# Varying a nanobody against a cyclic nucleotide-binding domain-containing protein

Our target is a cyclic nucleotide-binding domain-containing protein from Dermacoccaceae.

Target sequence: MSSAQLKQILAGIDLFTGLSPAAIAQIAESGSNFRSGPGSNVITEGSKDSGLRVVLQGSANVVVGGEDRGQIGVGDYVGELSMIDGAPRSATITAGPEGVETFALSPMAFMPLVRNDGDIAAALLKTLVARLRKVEAAQK

Starting nanobody, numbered sequentially along the chain: QLQLVESGGGLVQAGGSMRLSCAASRNTVFVYQGWHRQAPGKQRELVAKILYDVISYADSVKGRFTISRDNTKNTVYLQMNSLKVEDTAVYYCAAIVSGTYDLYWGQGTQVTVSS

Computed backbone of the complex, before any changes:
Amino acid sequence: MSSAQLKQILAGIDLFTGLSPAAIAQIAESGSNFRSGPGSNVITEGSKDSGLRVVLQGSANVVVGGEDRGQIGVGDYVGELSMIDGAPRSATITAGPEGVETFALSPMAFMPLVRNDGDIAAALLKTLVARLRKVEAAQK
Amino acid sequence: QLQLVESGGGLVQAGGSMRLSCAASRNTVFVYQGWHRQAPGKQRELVAKILYDVISYADSVKGRFTISRDNTKNTVYLQMNSLKVEDTAVYYCAAIVSGTYDLYWGQGTQVTVSS
């Protein structure tokens, strides 16, 4: 995956709405890419290797408490809340039939970017508020 | 570009059972999957939901209704038991897709409970 392709995928993520290209580049540089073969385990529910995982290529299956939660593909992600609060993995992720490439960003790598840049923090707050409003609307 | 389609509604006698289905047009991960209903002349109300994988129910249906899902079929179910005339309504499913947080609604299915 080229650096330019990674940044394009990251810029398209809802969580990063409103971040500058420079902020996206800092995020891309702070994480790591992983490749997982077909059917292999990517993340185990309950493990403490918390943080964001973004699908860059291929697909993965999501399981929570033994229940299939569906499939995720390019641009989908898990663990965005644990990137902020450090909570253990709440789902198991296994690579799909063609395998999966993911980008991983830990709380230890991400939170300093937020602390040092108020524009990053403000954009994240707006996105989180928008999500809360959508969830509240769905329940009425 | 997600479509939700309800099915399984119809006429049922009080005390009877019925299962509604909500089929999604593609396999994806949801933040929210819910059943709502709107009786004639009333506001739409939440019946049952799965939100961040936590199931909950409106007080009026607890113990009688069960929400479940089968992700291999991209389908959410509402099993309705011990039906009452006041359960008569158009039932809608709703979902929020993970990642985009877009909210989708189905077109509804009529449930009529006769005494």

Whenever I describe an effect on binding, it is a computed judgment drawn from a model's view of the predicted interface, and neither structures nor outcomes are measured.

## 1. Mutant Y101A

Let's begin in the nanobody's CDR3 loop with Y101A, which gives a far poorer predicted binder. In the starting design, this tyrosine lies against R131 and V135 on a target helix, and it has a backbone hydrogen bond with target K134. Cut it back to a methyl group, and the nanobody can no longer be placed with confidence. I infer that the large ring supplies important packing. The starting design remains our incumbent, the best design so far and the parent of the next mutant.

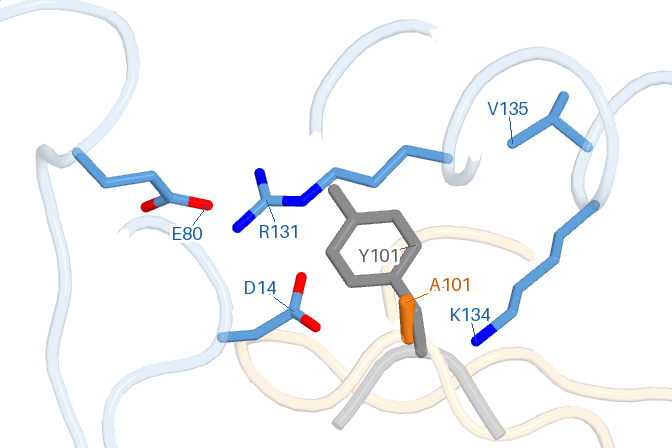
Y101A beside target R131, K134 and V135, with the old side chain in gray, the new one in orange and target residues in blue. These views use one predicted model apiece and draw its polar contacts as dashes; some don't hold up in repeat predictions, and the text doesn't count them.

## 2. Mutant Y101E

At the same position, Y101E is computed to be strongly unfavorable. You might expect a glutamate to suit the positive charges of target R131 and K134, but no reliable binding arrangement emerges. A negative charge apparently cannot stand in for a ring that covers V135 and the long side chain of R131. We keep the tyrosine.

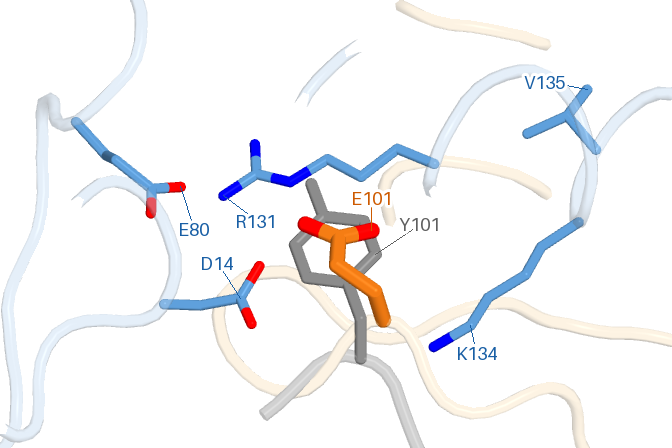
Y101E, shown with target D14, E80, R131, K134 and V135.

## 3. Mutant T100S

One step back along CDR3, T100S makes a better predicted binder and becomes the incumbent. The replacement keeps a hydroxyl and removes a methyl group. Threonine only grazes target D14 and K134, and serine does the same, so the contacts don't explain the gain. Perhaps the loop settles more easily without a branched side chain here.

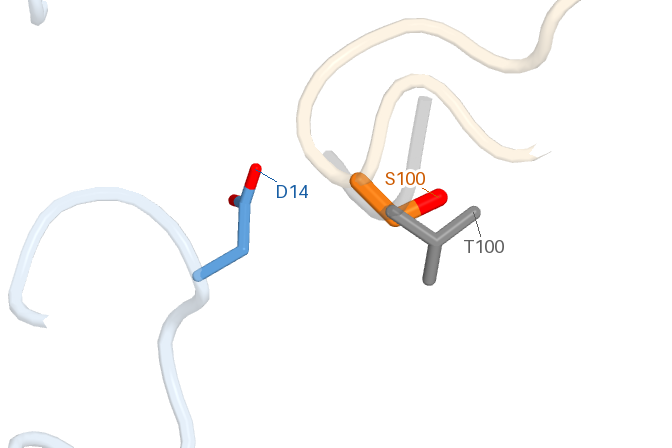
The T100S replacement near target D14.

## 4. Mutant S100N

Now change that serine again: S100N leaves predicted binding about where it was. Serine had only glancing contact with the target, whereas asparagine rests against D14, hydrogen-bonds to its backbone, and has a backbone hydrogen bond with K134. Notice that a richer set of contacts need not bring a net gain, possibly because polar groups must give up water to make them. Serine stays.

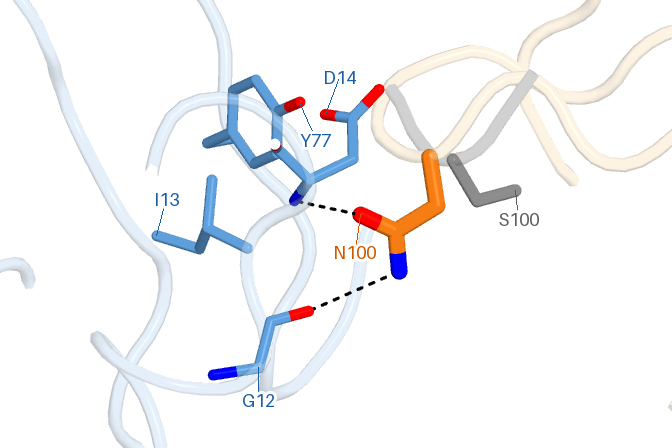
S100N with target G12, I13, D14 and Y77.

## 5. Mutant I96Q

With I96Q, also in CDR3, we get a much poorer predicted binder. The incumbent's isoleucine sits against V135 and A138, nonpolar residues about a turn apart on the target helix. With glutamine, the complex is too uncertain for us to read new contacts. The likely problem is that a polar amide is a poor match for this hydrophobic patch, and the isoleucine is retained.

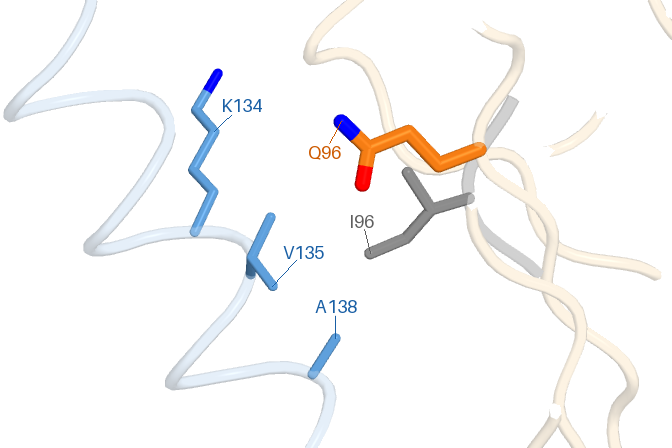
I96Q next to target K134, V135 and A138.

## 6. Mutant G99N

The CDR3 replacement G99N is computed to be favorable. Glycine, having no side chain, meets target Y77 and R131 through backbone hydrogen bonds. Asparagine instead hydrogen-bonds to the backbone of Y77 and also nestles against that strand residue, while the bond to R131 drops away. The closer fit to Y77 plausibly outweighs that loss. Our incumbent is now G99N+T100S.

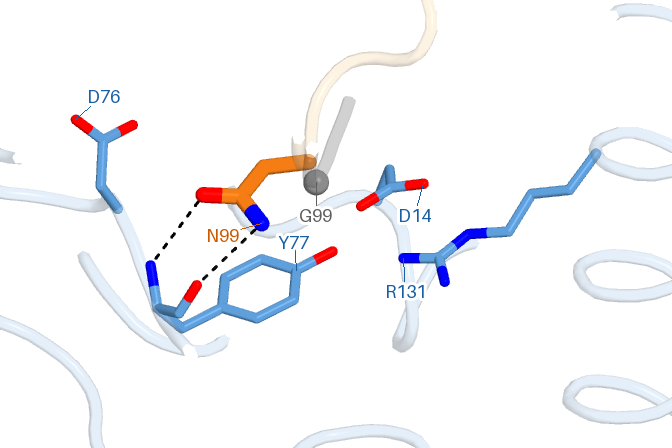
G99N among target D14, D76, Y77 and R131.

## 7. Mutant N27E

Over in CDR1, N27E is a far poorer predicted binder than the incumbent. The asparagine just brushes target G70 and Q71. Glutamate presses against G70 and hydrogen-bonds to the backbone of Q71, but it also brings its negative charge close to target D68.

Elsewhere, binder V29 loses its contact with G70, and binder Y101 picks up a backbone hydrogen bond with target K134. My reading is that charge repulsion, perhaps with the disturbance at V29, costs more than the new bonds return. We keep N27.

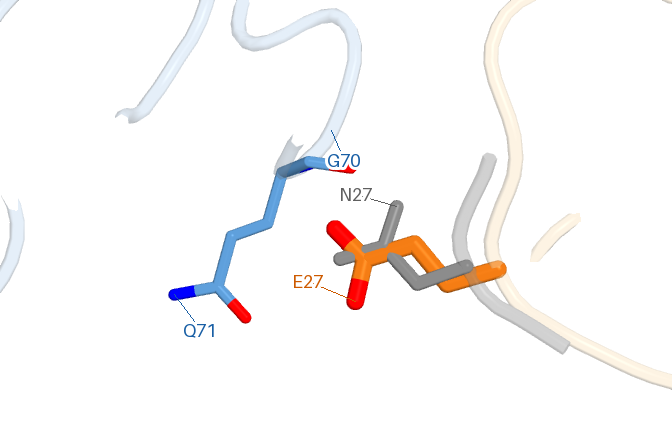
N27E alongside target G70 and Q71.

## 8. Mutant L51N

In CDR2, L51N is computed to be unfavorable. Leucine makes a hydrophobic contact with target V135, while asparagine merely skims V135 and Q139. The neighboring binder residue Y52 now leans on V135, but that evidently doesn't compensate. As at position 96, an amide seems a poor substitute for hydrocarbon on this face of the helix. The incumbent stands.

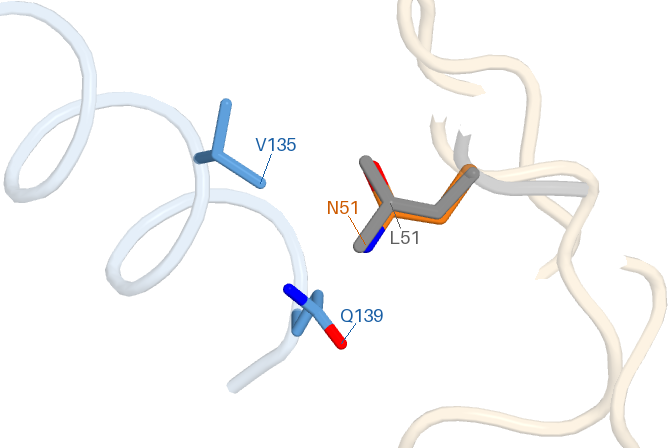
L51N with target V135 and Q139.

## 9. Mutant T28D

Back in CDR1, T28D gives a poorer predicted binder, so it isn't carried forward. Threonine has only faint contact with target R69, G70 and Q71, and aspartate has similarly faint contact with R69 and G70. The new acid makes no salt bridge with that target arginine. These small differences leave the decline without a clear explanation.

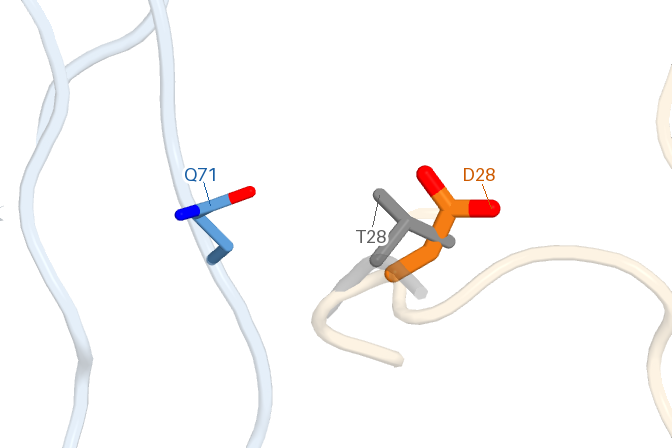
The T28D replacement near target Q71.

## 10. Mutant Y101E

Here is Y101E again, now on the G99N+T100S background, and it is once more computed to be strongly unfavorable. The incumbent's tyrosine still covers target R131 and V135, and with glutamate the nanobody has no dependable placement. So the replacements next door in CDR3 don't appear to make the ring dispensable. Y101 stays.

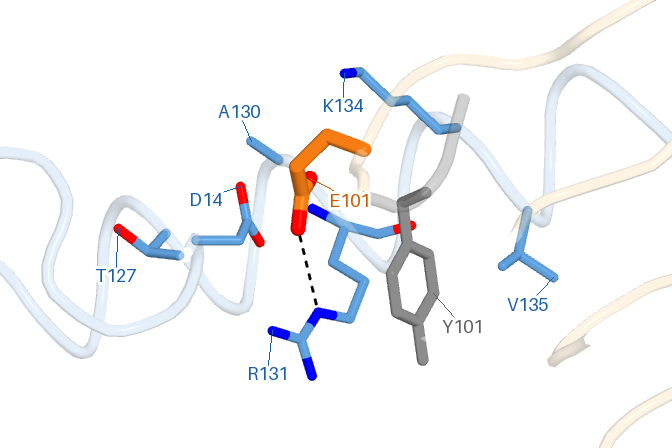
Y101E with target D14, T127, A130, R131, K134 and V135.

## 11. Mutant Y32M

Y32M, in CDR1, comes out about neutral for predicted binding. Tyrosine fits against target A138 and Q139 and hydrogen-bonds to the backbone of A138. Methionine keeps only the packing with A138, and binder H36 also stops resting against Q139. That suggests the tyrosine's hydrogen bond is expendable when a sizable side chain still reaches A138. With no gain, the incumbent keeps Y32.

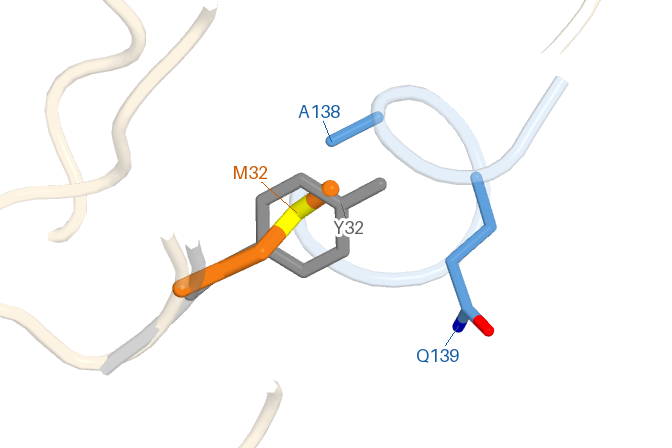
Y32M beside target A138 and Q139.

## 12. Mutant K49Y

The CDR2 mutant K49Y is a poorer predicted binder. Both lysine and tyrosine lie along target Q139 and hydrogen-bond to it, so look at the surroundings. Binder H36 loses its packing with Q139, while binder R69 gains a salt bridge to target E67 and binder Y101 gains a backbone hydrogen bond with target K134.

The rigid ring may fit less comfortably than a flexible lysine. I wouldn't blame the H36 contact alone, since Y32M loses it without a penalty. We stay with lysine.

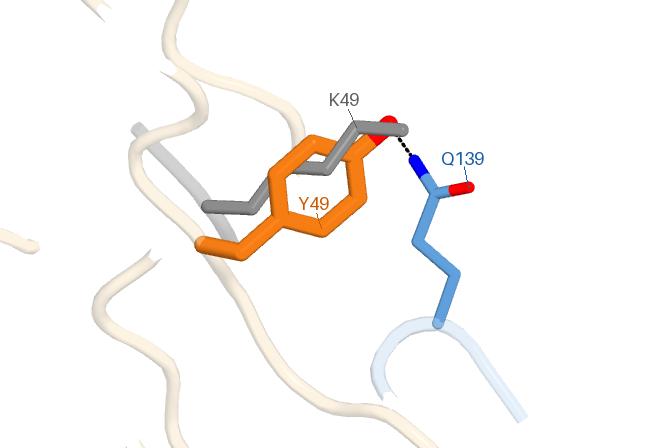
K49Y next to target Q139.

## 13. Mutant T28P

Returning to position 28 in CDR1, we find that T28P is computed to be favorable. Proline, like threonine, hardly engages target R69, G70 and Q71. The difference appears next door, where binder N27 gains a backbone-to-backbone hydrogen bond with Q71. Proline restricts the main chain, so it may hold the loop in a shape that pairs with this target strand. The incumbent becomes T28P+G99N+T100S.

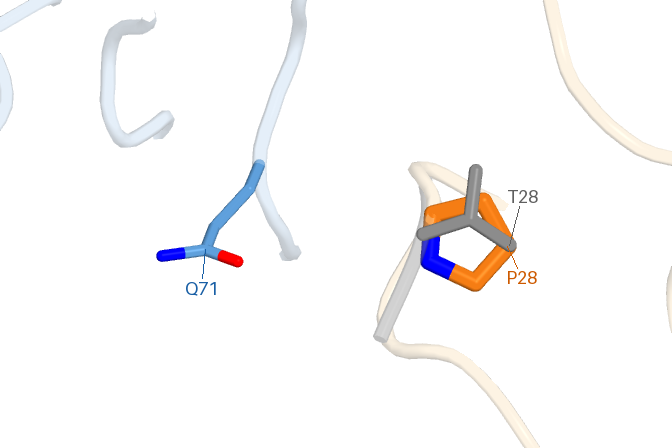
The T28P replacement near target Q71.

## 14. Mutant L51Y

A larger residue in CDR2, L51Y, yields a poorer predicted binder. Tyrosine contacts target V135 just as leucine does, but binder L46, in the framework, loses its contact with target Q139. The extra bulk may shift how the helix sits. Since both asparagine and tyrosine fall short, this position seems to prefer a medium-sized aliphatic side chain, and leucine remains.

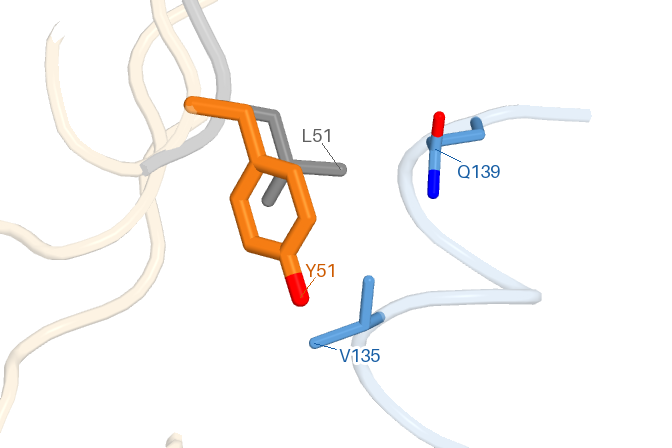
L51Y with target V135 and Q139.

## 15. Mutant V54E

Further along CDR2, V54E makes essentially no difference to predicted binding. Neither valine nor glutamate keeps up any contact with the target. The added charge presumably has nothing close enough to attract or repel, and the incumbent is unchanged.

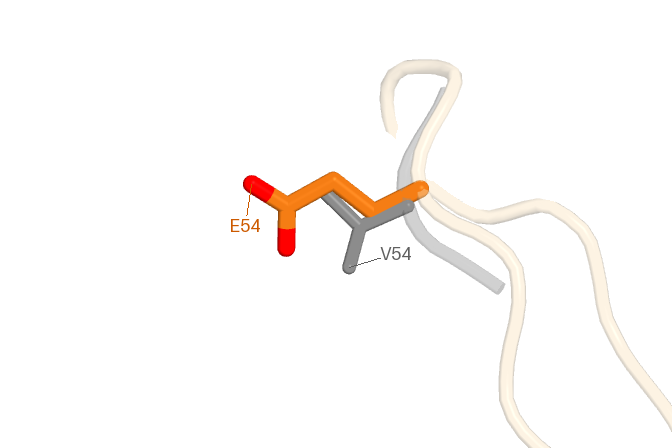
V54E, with no target residue close enough to be drawn.

## 16. Mutant V54G

Removing that side chain altogether, with V54G, is also computed to be neutral. Glycine, like valine, has no lasting contact with the target. Taken with the glutamate result, this suggests that position 54 contributes little to the modelled interface. We carry on with valine.

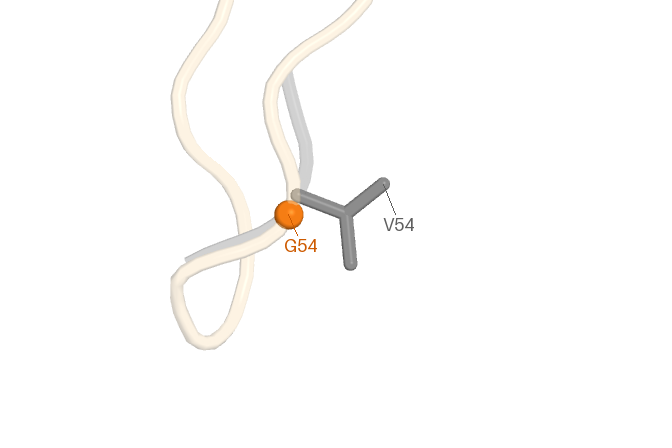
V54G, shown without target residues because none is near enough.

## 17. Mutant V29H

In CDR1, V29H is computed to be unfavorable. The binder's valine tucks against V62 and G70 on the target's strands. Histidine keeps V62 but trades G70 for target R69, and binder N99 gains contact with target D76. A glycine leaves its backbone exposed, and a compact hydrophobic residue probably fits that surface better than a larger, more polar ring. V29 is retained.

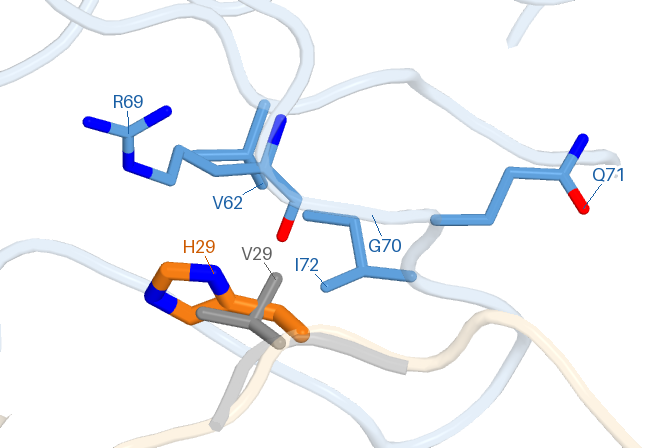
V29H among target V62, R69, G70, Q71 and I72.

## 18. Mutant Y101D

Y101D, back in CDR3, is a far poorer predicted binder. It removes the ring that lies across target R131 and V135, and the resulting complex is too uncertain to interpret. Alanine, glutamate and aspartate all behave this way, so the missing ring is a more likely common cause than the negative charge. The incumbent holds.

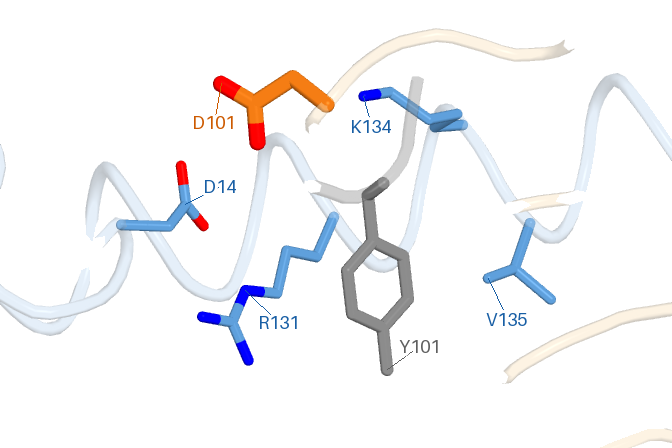
Y101D with target D14, R131, K134 and V135.

## What this target wants from a binder

Our best design overall is T28P+G99N+T100S, a far better predicted binder than the start, with a confidently modelled interface.

Its sequence: QLQLVESGGGLVQAGGSMRLSCAASRNPVFVYQGWHRQAPGKQRELVAKILYDVISYADSVKGRFTISRDNTKNTVYLQMNSLKVEDTAVYYCAAIVSNSYDLYWGQGTQVTVSS

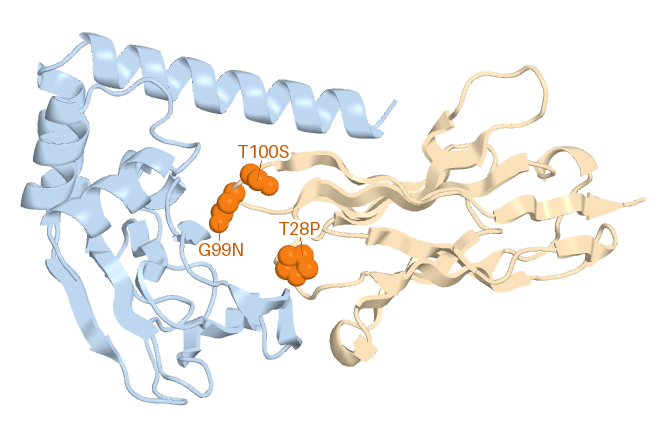
The whole final complex, with the target in pale blue, the binder in pale orange and the side chains that differ from the start as orange spheres.

So what do the predictions favor? First, they favor hydrophobic cover for the target helix around R131, V135 and A138. On the binder, that means an aromatic Y101 and aliphatic side chains at I96 and L51, with L103, which is never varied, also touching A138. Avoid small or acidic residues at 101, amides at 96 or 51, and a bulky tyrosine at 51.

Second, they favor keeping the arrangement around target A138 and Q139, where binder Y32, H36, L46 and K49 gather. Lysine is preferred to tyrosine at 49, while methionine serves about as well as tyrosine at 32.

Third, they favor a compact, uncharged stretch of CDR1 against the target's strands. In the best design, binder N27 hydrogen-bonds to target D68 and pairs its backbone with Q71, P28 may steady the loop, and V29 covers target V62 and G70. Avoid glutamate at 27, aspartate at 28 and histidine at 29. Nearby, binder D53 forms a salt bridge with target R69, and binder N71 bonds to the backbone of target D68, though neither position is tested.

Finally, in CDR3 they favor asparagine at 99, against target Y77, and serine over threonine at 100, where asparagine does about as well as serine. Binder position 54 tolerates both replacements tried. Added contacts alone are a poor guide here: the predictions favor keeping the hydrophobic cover intact and making modest changes in the loops around it.